Q: What chemical problem does this site on the NUMOD4 domain-containing protein from Pantoea pose for a nanobody?

A: The site mixes aromatic and aliphatic side chains with charged groups and exposed backbone. A binder has to cover the nonpolar patches while replacing the hydrogen bonds that polar groups lose when water is displaced. All structures and outcomes here are computed, and none has been tested experimentally.

Q: Take these sequences, each numbered sequentially rather than by an antibody scheme.

Target: MIISATEEQWKPVPVEDYSRAYEVSTLGRVRGIDRIGSSDFFIRRIRGVIMKGRICSDGSKTVSLSVNRKRAKFCVDWLVASAFIANPHGYVTPRHLNNDLSDNRAVNLAWGTEAEVMQEATC

Starting nanobody: EVQLVESGGGLVQTGDSLRLSCAASGSIFGIYAWAWFRQAPGKQRELVARVTLNGDTYYADFAKVRFTISRDTAKQTVYLQMSSLRPEDTAVYYCAVLAGRKYYWGQGTQVTVSS

Backbone model:
Amino acid sequence: MIISATEEQWKPVPVEDYSRAYEVSTLGRVRGIDRIGSSDFFIRRIRGVIMKGRICSDGSKTVSLSVNRKRAKFCVDWLVASAFIANPHGYVTPRHLNNDLSDNRAVNLAWGTEAEVMQEATC
Amino acid sequence: EVQLVESGGGLVQTGDSLRLSCAASGSIFGIYAWAWFRQAPGKQRELVARVTLNGDTYYADFAKVRFTISRDTAKQTVYLQMSSLRPEDTAVYYCAVLAGRKYYWGQGTQVTVSS
């Protein structure tokens, strides 16, 4: 996949339960997708917003996503890499090319090999 | 606080098939990948197979033909179908999941293949 450094691209979050509700971008941002909500007596559009996320003690970034009362945390680097970086070998560990764990731009990410060990997230 | 429960191991004969199962619960992080590892006596633990949340799979060379990994995301369960088993497949098989930048490990299930 070729990623333009000058224009942000968005794809559904690559997580089955959340892909219809959230998108992730080449600049490492996560947003909700506009959707139709309902309440007791009316239906309305719920606008998606950019998720601020949380910076972990190791410098990495996570977001909490929620759909139909299912809530889970996701590492932003994993979401970006899974959405935008080809992974023919099925690796699971994103690497930050500049060693800045908060820099989750797609151009800064590559899939690491199995031998690499990720630090435990502490958010 | 991820809990992993493996099942399906046992004693079988050369040429038999077995299906291992592993159910995961308790994670506040989404599970990014499911994997099976194995460890024979006196050997280092080695990856057998892995499947990512997107469905991408990886198999060790010894497993490519004879083993199949699959998952049921609704049940948070991963399977390893092993066929044409050989004595060298004798090992403790460990389920592992990747969530929140950390592997979580099951206690292991013994597979013993006799001649």

Each step modifies the parent sequence, the best design so far. What do the binder replacements N54T and D56Q in CDR2 do?

A: The pair is computed to be favorable and becomes the parent sequence. Asp56 only grazes the target's Asn87 and Gly90, whereas the longer, neutral Gln56 rests against both and hydrogen bonds to Asn87, including its backbone. Thr54, like the asparagine before it, makes only glancing contact. The glutamine's reach may explain the gain, but neither replacement is tested alone.

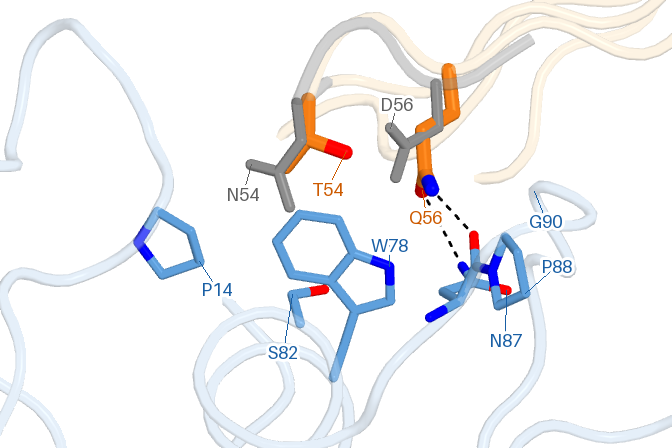
D56Q and N54T near target Pro14, Trp78, Asn87 and Gly90, with old side chains gray, new ones orange and target residues blue. These views use one predicted model apiece and draw its polar contacts as dashes; some don't hold up in repeat predictions, and the text doesn't count them.

Q: What about L53V with R101L?

A: The calculation strongly disfavors them, and no reliable binding pose emerges. In the parent sequence, CDR2's Leu53 lies against target Val15 and Trp78, while CDR3's Arg101 touches target Cys75 and forms a salt bridge with Asp77. Valine is shorter and leucine has no charge, so either loss could be responsible.

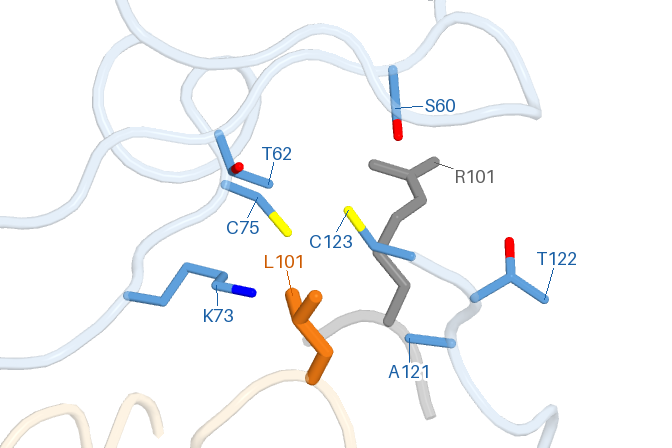
R101L near target Ser60, Thr62, Lys73 and Cys75.

Q: And I28D with T52L?

A: This step is computed to be neutral, so the parent sequence stays. In CDR1, Asp28 keeps isoleucine's packing and backbone hydrogen bond with target Lys73. In CDR2, Leu52 adds target Val92 to threonine's contact with Gly90, but the binder's Gln56 loses some contacts, perhaps offsetting that.

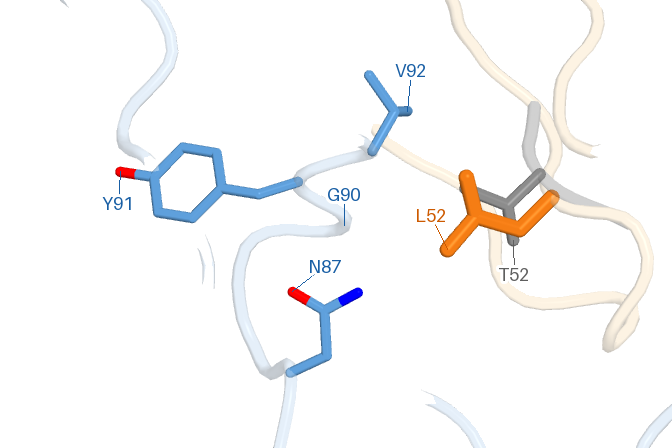
T52L beside target Asn87, Gly90 and Val92.

Q: How do A33Q and R50Y fare?

A: They are computed to be unfavorable. CDR1's Gln33 touches target Val92 as alanine does. CDR2's Tyr50 hydrogen bonds to the backbone of target His89 and Gly90, but gives up arginine's contact with Val92 and its salt bridge to Glu114. The lost charge pair is a plausible cause, though glutamine may contribute.

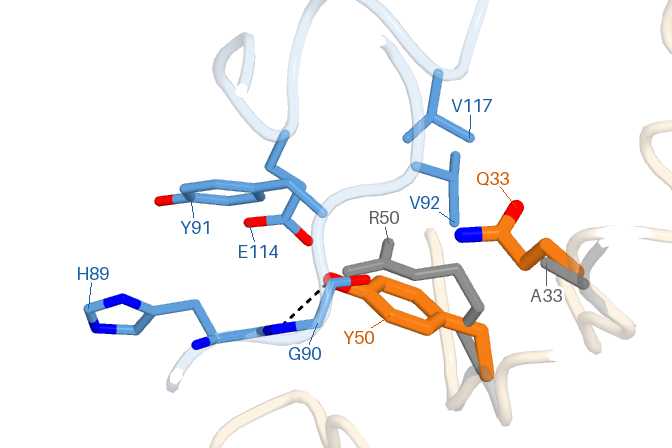
R50Y and A33Q near target His89, Gly90, Val92 and Glu114.

Q: What happens with F29Q and R50S?

A: Both together are heavily disfavored by the calculation, leaving no dependable pose. CDR1's Phe29 lays its ring against target Thr62 and Lys73, a role polar glutamine probably fills poorly. Serine lacks the length and charge that let Arg50 pair with target Glu114.

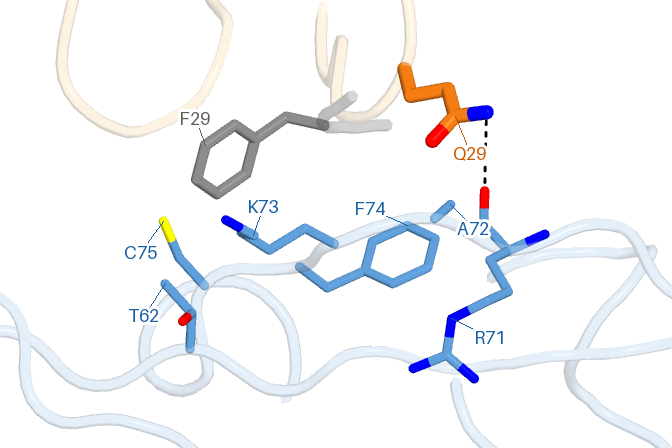
F29Q near target Thr62, Lys73 and Cys75.

Q: And L98V with R101V, both in CDR3?

A: The step is computed to be very unfavorable, with the binder's placement uncertain. Leu98 contacts target Val92 in the parent sequence, and valine shortens that side chain. Val101 cannot form the salt bridge to target Asp77. Both steps that remove Arg101 fare badly, which suggests its charge matters, although each includes another replacement.

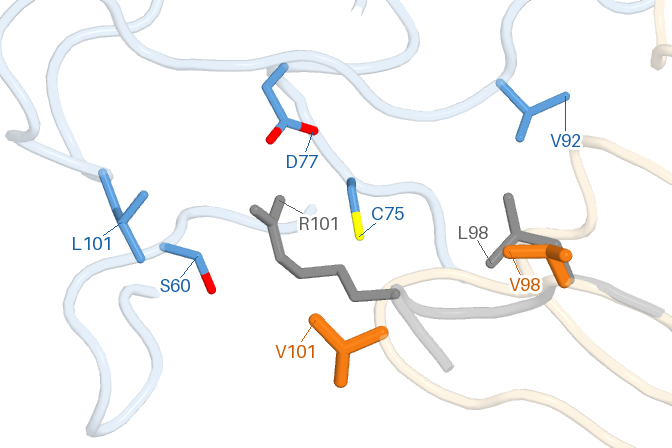
R101V and L98V, laid onto the earlier design's pose, near target Cys75, Asp77 and Val92.

Q: What comes of Y32F and Y58S?

A: The calculation disfavors them by a wide margin and settles on no convincing pose. CDR1's Tyr32 sits against target Phe74, Cys75 and Trp78 and hydrogen bonds to the Cys75 backbone. Phenylalanine keeps the ring but lacks the hydroxyl, possibly leaving that backbone unpartnered. CDR2's Tyr58 has no consistent target contact here, but its loss may still matter.

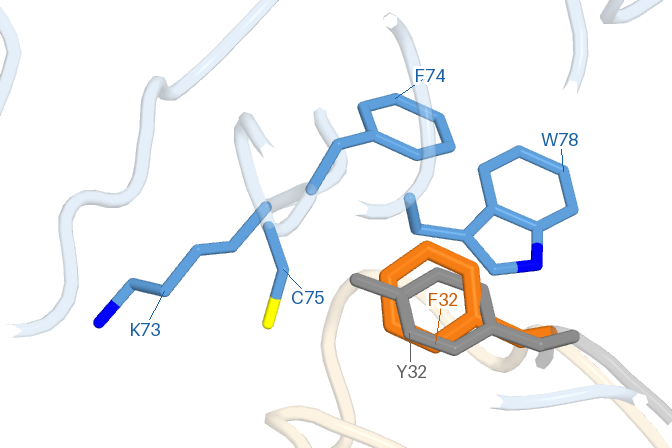
Y32F among target Phe74, Cys75 and Trp78.

Q: How about L53K with G100L?

A: These are computed to be strongly unfavorable, without a trustworthy pose. Lysine brings a charge where Leu53 meets the nonpolar target residues Val15 and Trp78. CDR3's Gly100 only brushes target Cys75, and leucine adds a branched side chain there. Either could be at fault.

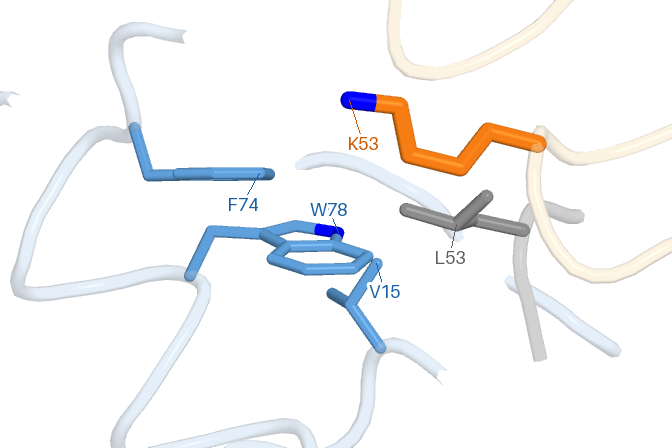
L53K near target Val15, Phe74 and Trp78.

Q: What do G30A and Q56G do?

A: They are favored by the calculation and carried forward. CDR1's Ala30 keeps glycine's backbone hydrogen bond to target Lys73 and adds contact with Phe74, a suitable neighbor for a methyl group. Gly56 gives up glutamine's contacts, so those are evidently dispensable in this setting. Elsewhere, binder Phe29, Thr54 and Tyr58 gain contact with target Cys75, Trp78 and His89, respectively. The benefit may come from this broader fit.

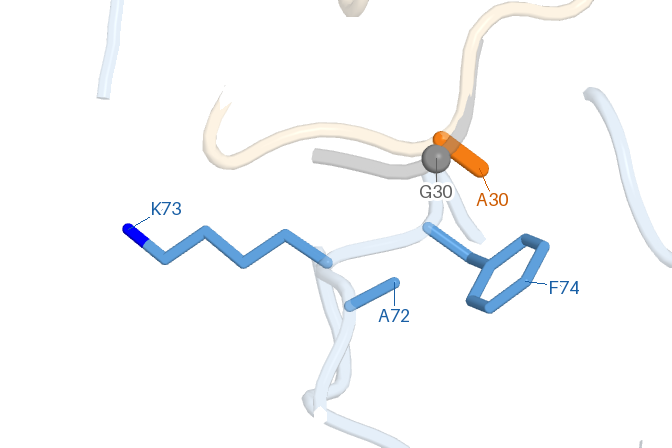
G30A beside target Ala72, Lys73 and Phe74.

Q: And F29Y with A33S?

A: The calculation is indifferent, and the parent sequence remains. Tyr29 holds on to target Lys73 and Cys75 but loses Thr62, and Ser33 touches target Val92 as alanine does. Binder Tyr103 also loses a hydrogen bond to target Glu114. The added hydroxyls seem tolerated, perhaps because one side chain stays aromatic and the other small.

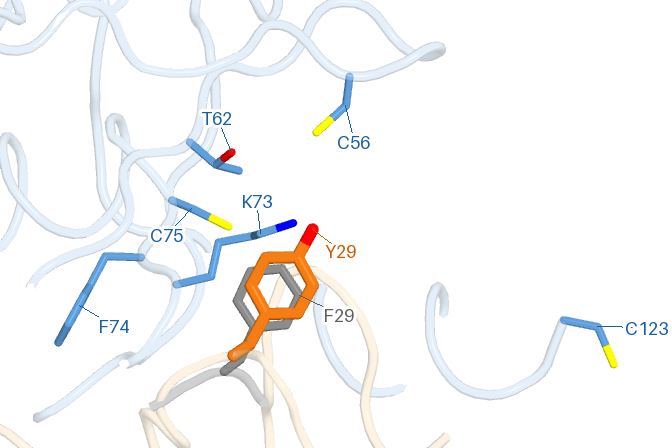
F29Y near target Thr62, Lys73 and Cys75.

Q: What is the effect of I28D with G100L?

A: It is computed to be markedly unfavorable. Asp28 keeps the backbone bond to target Lys73, and Leu100, like glycine, scarcely meets Cys75. Farther away, binder Phe29 loses target Thr62 and Cys75, and Tyr58 loses His89, although framework Phe37 gains target Met118. Since I28D appears in an earlier neutral step, leucine is the likelier culprit, perhaps by shifting how the binder sits.

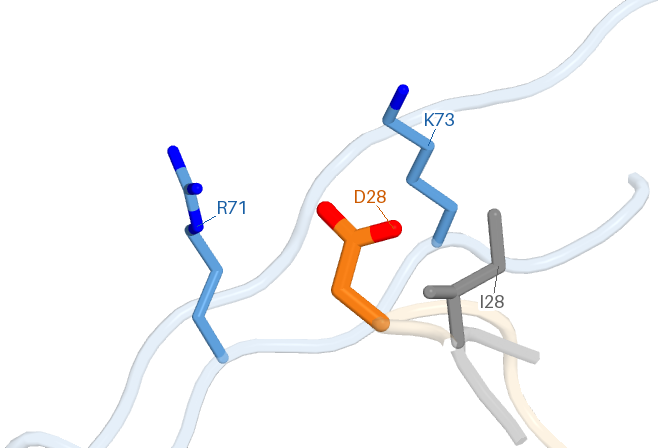
I28D near target Arg71 and Lys73.

Q: What about I28N and Y103G?

A: They are computed to make little difference and are not kept. Asn28 preserves the bond to target Lys73, as expected of a backbone interaction. CDR3's Tyr103 hydrogen bonds to target Glu114 and leans on Val117, while glycine merely skims Met118. The contacts do not explain why that loss costs so little.

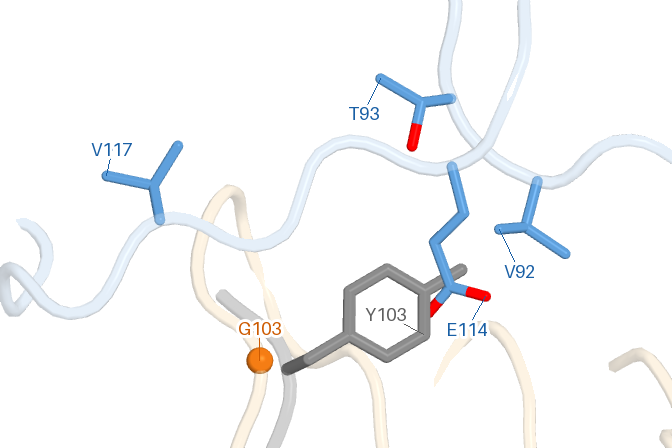
Y103G near target Val92, Glu114 and Val117.

Q: How do T52L and L98A fare together?

A: The calculation favors them, giving a new parent sequence. Thr52 by now only grazes target Gly90 and Val92, while Leu52 settles against Gly90. Ala98 still reaches target Val92 despite being smaller than leucine. Adding bulk on one loop and trimming it on another may improve the fit. T52L also appears in a neutral step, so it cannot take the credit alone.

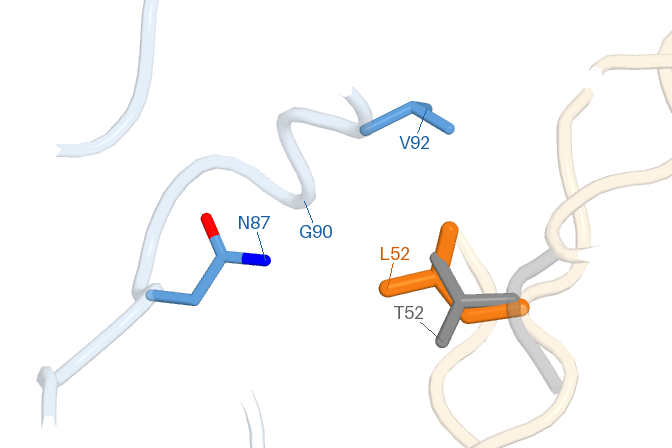
T52L near target Asn87, Gly90 and Val92.

Q: And I28D with K102R?

A: The pair is computed to be neutral and is set aside. Asp28 retains the backbone bond to target Lys73 but loses isoleucine's packing there. Neither lysine nor arginine at CDR3 position 102 has a stable target contact in this setting, which may explain why that exchange matters little.

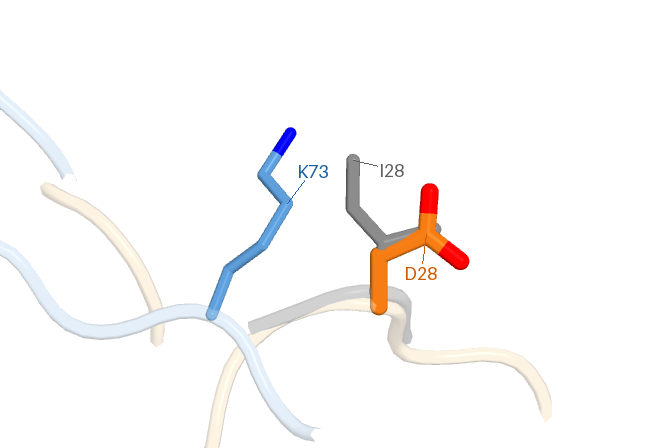
I28D beside target Lys73.

Q: What happens when I28D accompanies G100R?

A: The calculation neither favors nor disfavors this, so the parent sequence stands. Asp28 maintains both kinds of contact with target Lys73, and Arg100 lightly touches target Cys56 and Cys75. Position 100 can therefore accept a large side chain, and size alone does not explain leucine's poor showing. Flexible, polar arginine may more easily turn toward water.

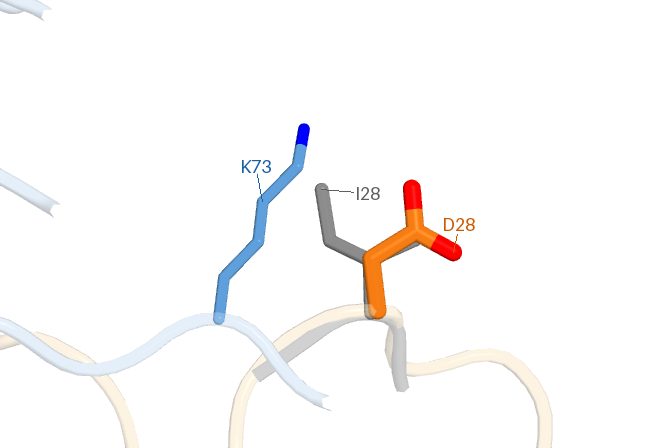
I28D next to target Lys73.

Q: And G100R with K102R?

A: Their effect is computed to be negligible, and they are not adopted. Arg100 stays near target Cys75, as glycine does, and grazes Cys123. Arg102, unlike lysine, brushes target Thr93, Val117 and Glu120, while binder Phe29 loses Cys75. Neither arginine forms a salt bridge, so the added charge seems to find little use.

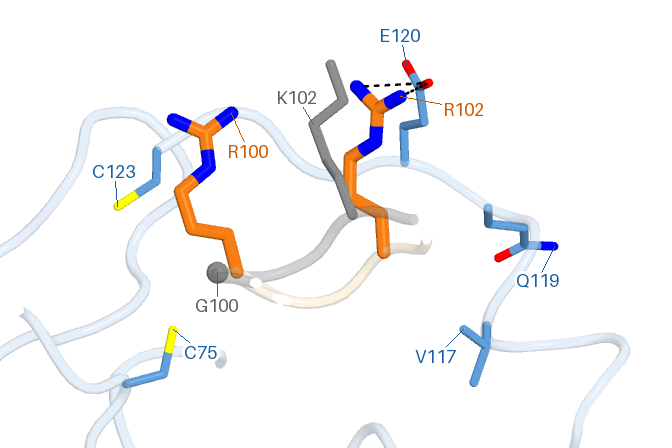
K102R and G100R near target Cys75, Val117, Glu120 and Cys123.

Q: Which design is best overall?

A: The one carrying G30A, T52L, N54T, D56G and L98A. It is computed to be far more favorable than the start, with a confidently predicted interface.

Its sequence is: EVQLVESGGGLVQTGDSLRLSCAASGSIFAIYAWAWFRQAPGKQRELVARVLLTGGTYYADFAKVRFTISRDTAKQTVYLQMSSLRPEDTAVYYCAVAAGRKYYWGQGTQVTVSS

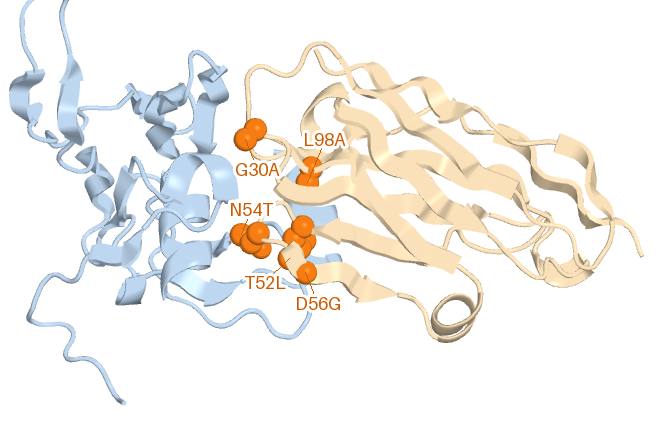
The whole final complex, with the target pale blue, the binder pale orange and side chains that differ from the start as orange spheres.

Q: What does this target want from a binder?

A: The predictions favor a CDR1 whose backbone bonds to target Lys73 at positions 28 and 30, with the side chain at 28 fairly free to vary. They favor an aromatic ring at 29, alanine at 30 against target Phe74, and tyrosine at 32 to pack on Trp78 and bond to the Cys75 backbone. Binder Leu53 and Thr54 cover the target patch of Pro14, Val15 and Trp78. Around target Gly90 and Val92, the preferred combination is Leu52 and Tyr58 with small residues at 33 and 98. Binder Arg50 and Arg101 supply positive partners for target Glu114 and Asp77.

The predictions argue against removing either arginine, dropping the Tyr32 hydroxyl, putting glutamine at 29, shortening or charging Leu53, or placing leucine at 100, while extra arginines at 100 and 102 bring no computed gain. Because every step pairs two replacements, each preference for a single position remains an inference.